Mutations in a minibinder against the Clp protease adaptor ClpS

The target was ClpS from unclassified Flavobacteriaceae.

Target sequence: MVIRSLYKKIDFSTNPKVNPEDERQPIVKTERKHELILFNDEVNTFDYVTKTLMAVCDHTFIQAQQCTYIVHFSGKCVVKTGSISDLESRCIRLLDAGLTAEIV

Starting binder sequence: LKASKKQLMKLMYILLKNRLLPDYLFEDEEFRKKGKKFVKKYEEIFPDGEPDEEGVEDEELLEAFDEVKDRMVELIKKHNQ

Backbone model:
Amino acid sequence: MVIRSLYKKIDFSTNPKVNPEDERQPIVKTERKHELILFNDEVNTFDYVTKTLMAVCDHTFIQAQQCTYIVHFSGKCVVKTGSISDLESRCIRLLDAGLTAEIV
Amino acid sequence: LKASKKQLMKLMYILLKNRLLPDYLFEDEEFRKKGKKFVKKYEEIFPDGEPDEEGVEDEELLEAFDEVKDRMVELIKKHNQ
Repeated sequence: MVIRSLYKKIDFSTNPKVNPEDERQPIVKTERKHELILFNDEVNTFDYVTKTLMAVCDHTFIQAQQCTYIVHFSGKCVVKTGSISDLESRCIRLLDAGLTAEIV
Repeated sequence: LKASKKQLMKLMYILLKNRLLPDYLFEDEEFRKKGKKFVKKYEEIFPDGEPDEEGVEDEELLEAFDEVKDRMVELIKKHNQ
């Protein structure tokens, strides 16, 4: 029966991992979680942003498409959450790719 | 971002058909109604799911697309407040 897989939902603001309960609680439980935010621009294509999110943020194709769609129409989207140290490296990679991103 | 009308419509169709958007959007009755209207019109014009340049200019399809897109944007902005 495949009904369960049809009803599964993708969390917009999280790590692309599909099993959140498998996440061992890292030491960062005591640290503030930060958000990596991608912003819309008028230069980059949909396909380029989608592929870049897959490479940089470990999104599945579907997660990247969702985020890209939201960025395009709503102006911004949280593409990853986590520690500042993890997000800093990802943010730099997004900026190097020509995208507009920020950690909050 | 740069995107074609075909690309934006096809992706909206895929995301709605498979419920691949945030849950809170589907909790909204108006969003669900507008989504169903768009999906129905899309499938009427593109029975195999593949859009073409002529079909994406259909006025009813364009209107249905704008309605669900505008409601989506409205709800996302409210959620992020």

All structures and binding effects here are model predictions, and experiments might show something different.

F65V on the binder sent predicted binding far below that of the template, the best design so far and at this point the starting one. In the binder's fourth helix, Phe65 had rested against target Phe73. Valine, probably too short to reach that ring, made no lasting target contact, and binder Leu8 lost its backbone hydrogen bond to target Tyr69.

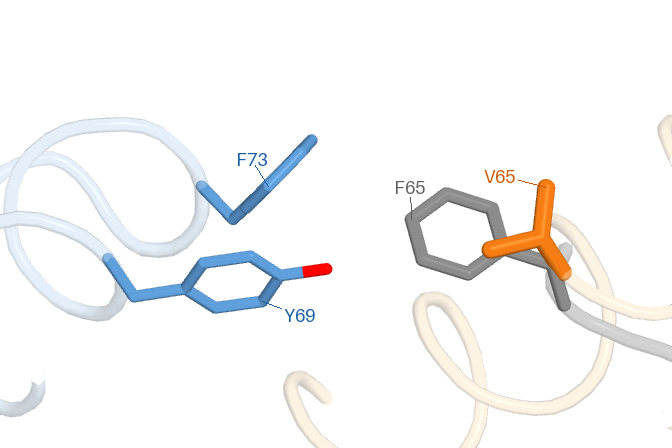
F65V near target Tyr69 and Phe73, with the old side chain in gray, the new one in orange and target residues in blue. In every panel, a dashed line is a polar contact in that particular model; the text goes by what most predictions agree on, which may be fewer bonds.

The binder with L1A was predicted to underperform the template. The N-terminal Leu1 had nestled among target Asp41, Asn44, Phe46, Val49 and His72. Alanine kept the backbone hydrogen bonds to target Asn40, Asp41 and His72 but packed only against Phe46, suggesting that this pocket needed filling as well as hydrogen bonding.

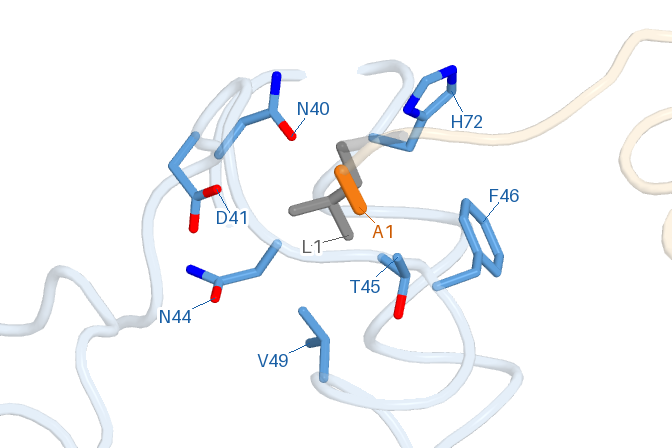
L1A among target Asn40, Asp41, Asn44, Phe46, Val49 and His72.

The L11Y/I76E mutant, set against the template, was a much weaker binder in the model. Leu11, in the binder's first helix, had touched target Phe46, Gln65 and Tyr69; tyrosine gave these up for a hydrogen bond to target Asp47. In the fourth helix, Glu76 kept isoleucine's contact with target Ile70 but not Ser74, and the binder shifted. Either the added bulk or a charge beside a nonpolar residue could have been responsible.

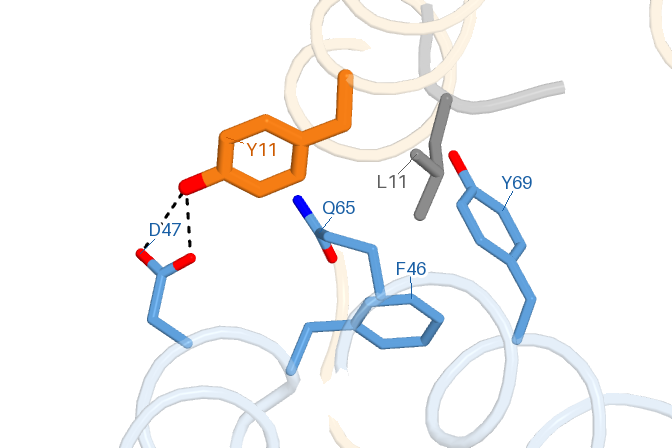
L11Y with target Phe46, Asp47, Gln65 and Tyr69.

Following D23S/V73F, predicted binding was much weaker. Serine removed the salt bridge from Asp23, in the binder's second helix, to target Lys9. At binder position 73, phenylalanine kept valine's contact with target Phe73 and reached Ser74, while binder Ile76 lost target Ile70. Lost charge pairing and crowding were both plausible causes.

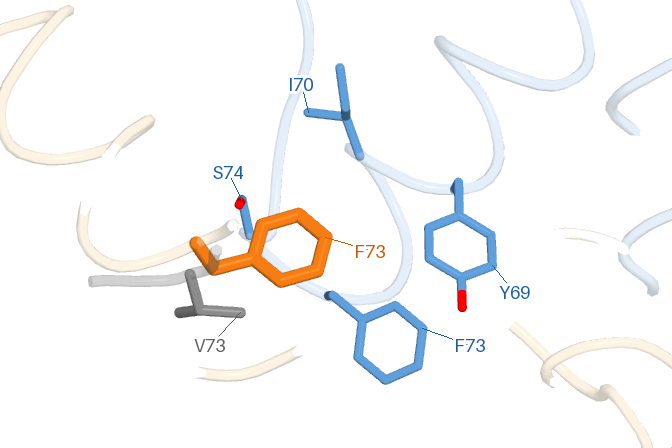
V73F beside target Tyr69, Ile70, Phe73 and Ser74.

K2S made the binder less potent than the template in the prediction. Lys2, in the N-terminal loop, had lain along target Val43 and Thr45. Serine preserved the backbone hydrogen bonds to target Asn44 and Phe46 but lost Val43, so lysine's long carbon chain probably supplied useful packing. Binder Gln7 also lost its hydrogen bond to target Asp47.

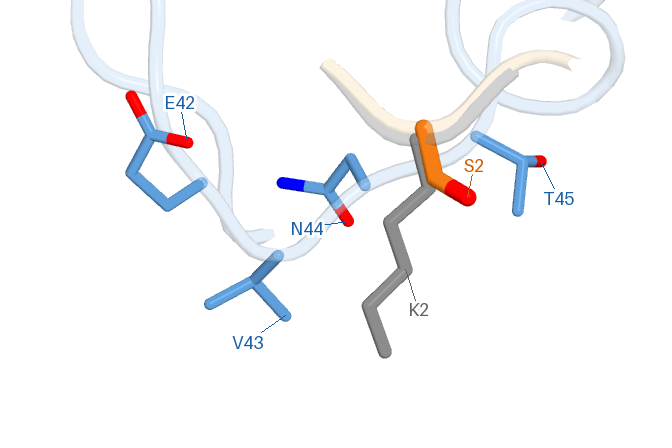
K2S alongside target Glu42, Val43, Asn44 and Thr45.

I76L brought essentially no change in predicted binding. Leucine, similar in size and equally nonpolar, touched target Ile70 and Ser74 as isoleucine had. The template retained Ile76.

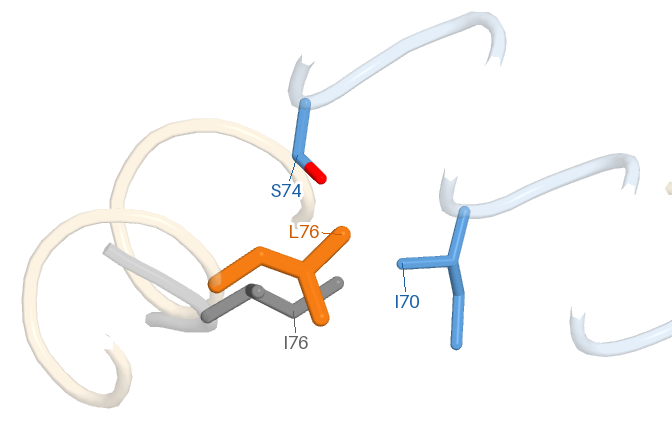
I76L next to target Ile70 and Ser74.

M12L/F65Y on the binder lowered computed binding sharply. Leu12, in the first helix, still met target Tyr69 as methionine had. Binder Tyr65, however, only grazed target Tyr69 and Phe73, and binder Leu8 lost its backbone hydrogen bond to Tyr69. The weakened aromatic contact was a likely contributor, though this mutant could not separate the two mutations.

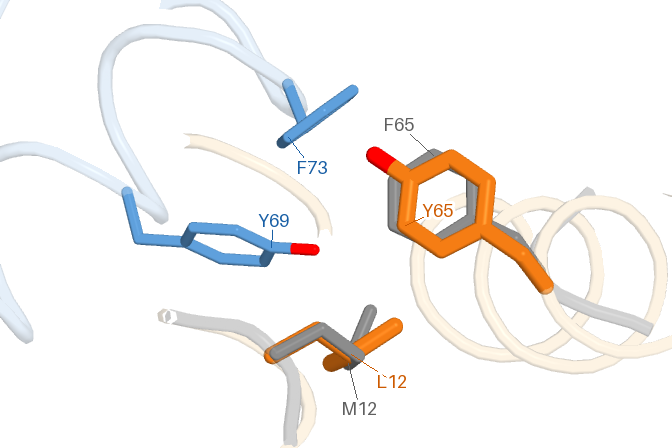
M12L/F65Y around target Tyr69 and Phe73.

The binder with L8A fell short of the template in predicted binding. From the first helix, Leu8 had pressed against the rings of target Phe46, His72 and Phe73. Alanine retained only the backbone hydrogen bond to target Tyr69, presumably leaving a gap in this aromatic cluster.

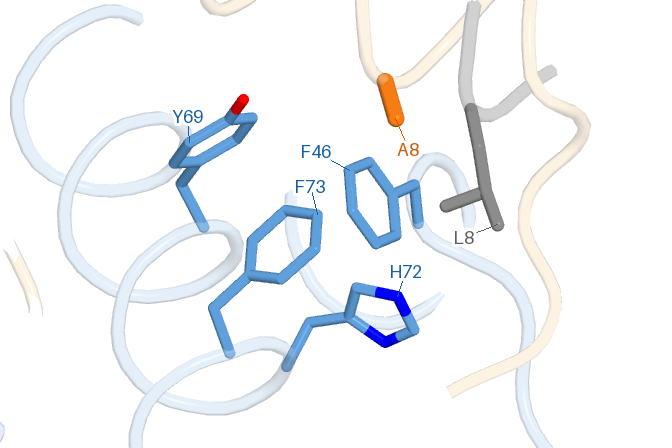
L8A facing target Phe46, Tyr69, His72 and Phe73.

The L11V mutant, compared with the template, was predicted to be a stronger binder. Valine kept leucine's contacts with target Phe46 and Tyr69 and let go of Gln65, while binder Leu8 gained packing against Tyr69. A compact side chain may have let the helix settle better, consistent with the poor showing of the mutant carrying Tyr11. L11V was carried into the template.

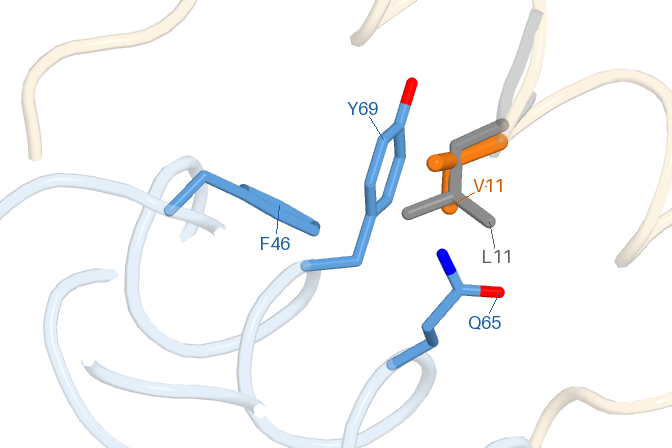
L11V with target Phe46, Gln65 and Tyr69.

Following F65Y, now made alone, the binder was expected to bind more weakly than the template. Tyrosine formed a hydrogen bond to target Tyr69 but gave up phenylalanine's packing against target Phe73. As with valine at this position, losing the ring contact appeared costly, and the polar bond did not compensate.

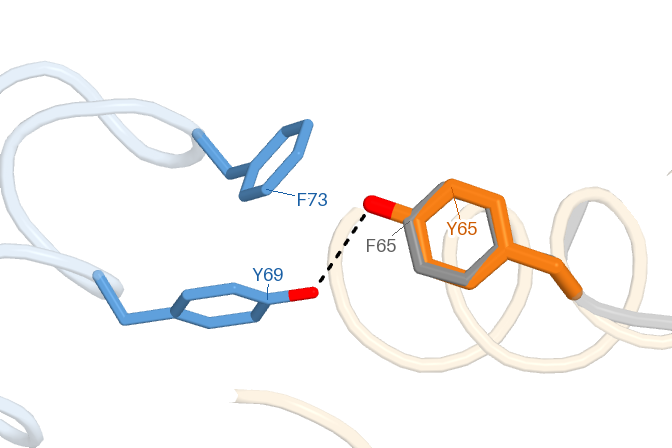
F65Y near target Tyr69 and Phe73, with the old binder laid onto the new pose.

P22R left the binder about as potent as the template in the model. In the loop after the first helix, Pro22 touched target Ile70 in this template. Arginine kept that contact and added backbone and side-chain hydrogen bonds to target Gln66, but the binder shifted and its Leu1 lost packing against target Asn44. Gains and losses may have cancelled, and Pro22 stayed.

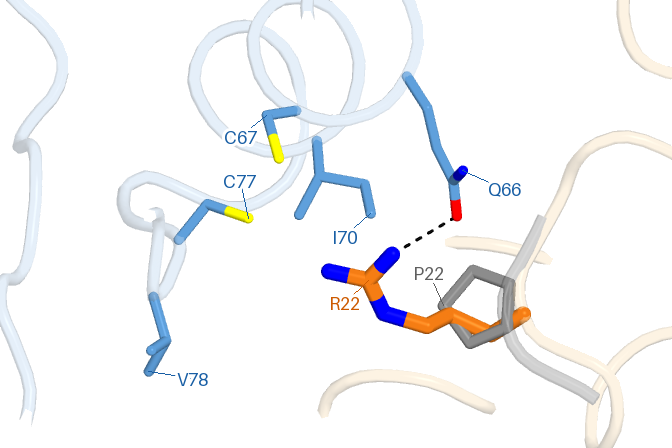
P22R near target Gln66, Cys67, Ile70, Cys77 and Val78.

Q7Y/M12F gave a worse predicted binder. Both mutations lay in the first helix: Tyr7 still touched target Phe46 but lacked glutamine's hydrogen bond to target Asp47, and Phe12 took over methionine's contact with target Tyr69. Neither ring found a new partner, but the contacts did not establish which mutation caused the drop.

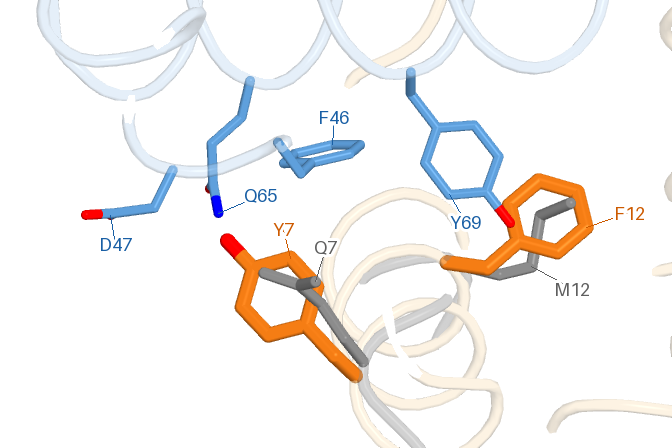
Q7Y/M12F with target Phe46, Asp47, Gln65 and Tyr69, the old binder laid onto the new pose.

L1F on the binder raised predicted binding above the template's. Phenylalanine preserved the backbone hydrogen bonds and leucine's contacts with target Asn44, Val49 and His72, and also packed against Asn40, Asp41, Thr68 and Val71. Binder Asn18 picked up target Tyr7. Taken with L1A, this suggested a pocket that rewarded fuller hydrophobic filling. Phe1 joined Val11 in the template.

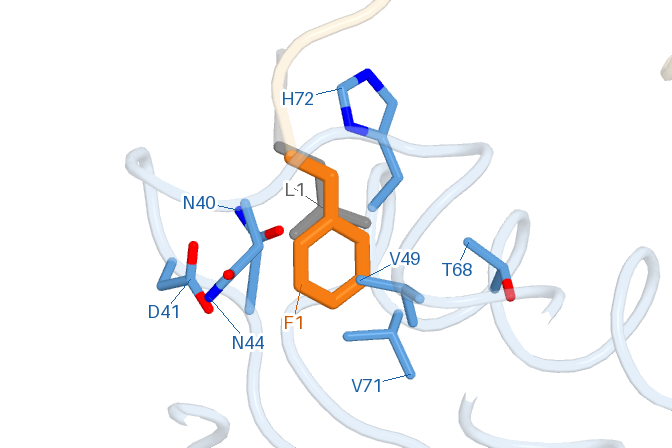
L1F among target Asn40, Asp41, Asn44, Val49, Thr68, Val71 and His72, with the old binder laid onto the new pose.

The binder with K2S, made on this new template, was predicted to underperform it. Serine again kept the backbone hydrogen bonds and lost target Val43. Binder Leu8 also came away from target Tyr69, and binder Val11 from target Phe46. A long side chain here seemed to matter even with phenylalanine next door.

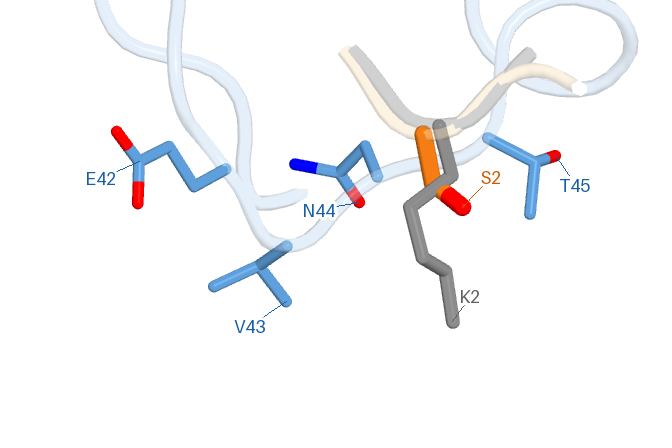
K2S beside target Glu42, Val43, Asn44 and Thr45.

The A3L mutant, set against the template, was a far weaker binder by prediction. Ala3, in the N-terminal loop, had sat against target Phe46. Leucine touched both Phe46 and target His72, but binder Leu8 lost those same residues. The larger side chain apparently competed for space that Leu8 already filled well.

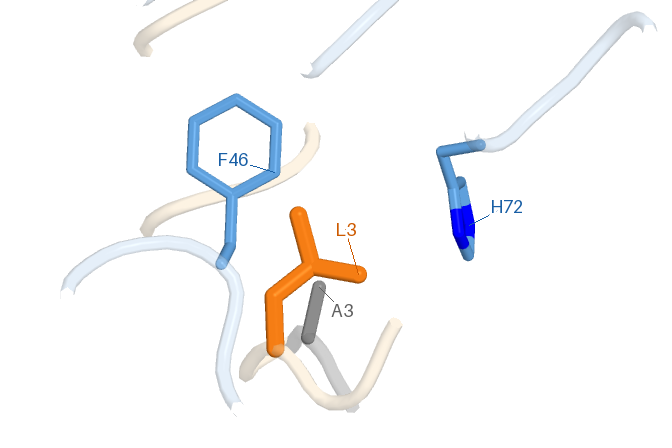
A3L against target Phe46 and His72.

Following Q7L/M12Q, the binder was predicted to bind more strongly than the template. Leu7 stayed against target Phe46 without the hydrogen bond to Asp47, while Gln12 both touched target Tyr69 and hydrogen-bonded to it. Binder Leu21 gained target Tyr69 and Ile70, although binder Leu8 lost its bond and packing to Tyr69, and binder Ile76 lost Ile70. Nonpolar cover for Phe46 and a polar partner for Tyr69 may both have helped; neither was tested alone. The pair was kept.

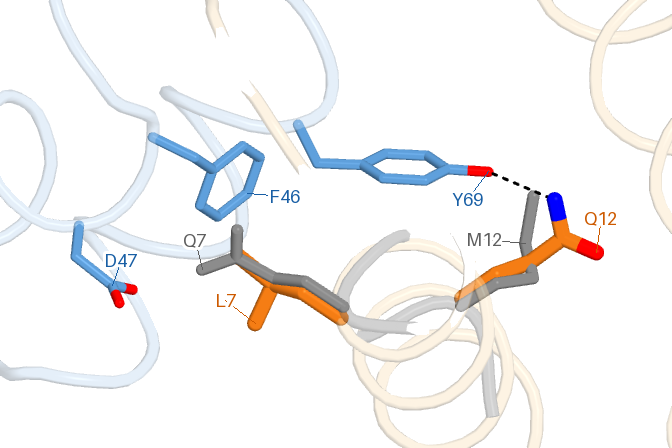
Q7L/M12Q with target Phe46, Asp47 and Tyr69.

The best design overall was therefore L1F/Q7L/L11V/M12Q, with a confidently modelled interface and predicted binding far better than that of the starting design.

Final binder sequence: FKASKKLLMKVQYILLKNRLLPDYLFEDEEFRKKGKKFVKKYEEIFPDGEPDEEGVEDEELLEAFDEVKDRMVELIKKHNQ

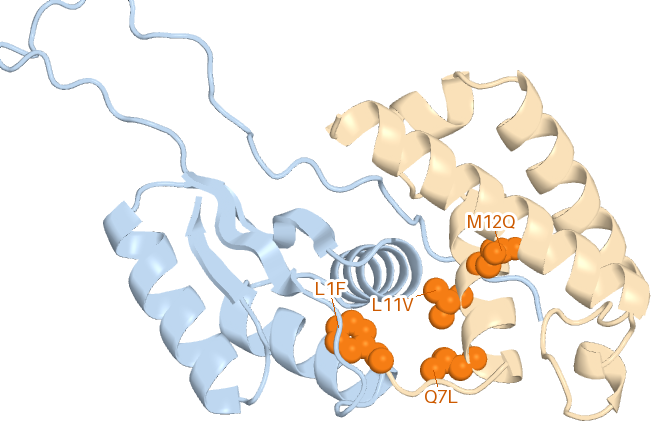
The final complex, with the target in pale blue, the binder in pale orange and side chains that differ from the start as orange spheres.

For this target, the predictions favored an N-terminal anchor whose backbone hydrogen-bonded to target Asn40, Asp41, Asn44, Phe46 and His72. The binder did best with a large hydrophobic residue, phenylalanine, at position 1, a long side chain such as lysine at 2 to reach target Val43, and a small alanine at 3.

Beyond the anchor, they favored well-fitted nonpolar packing against target Phe46, Tyr69, His72 and Phe73, supplied by leucine at binder position 8, compact valine at 11 and phenylalanine at 65. Leucine at 7 and glutamine at 12 were favored as a pair, while position 76 accepted isoleucine or leucine. The changes to avoid were shortening binder residues 1, 2, 8 or 65, enlarging residue 3, and trading aromatic packing for a hydrogen bond, as tyrosine did at 65.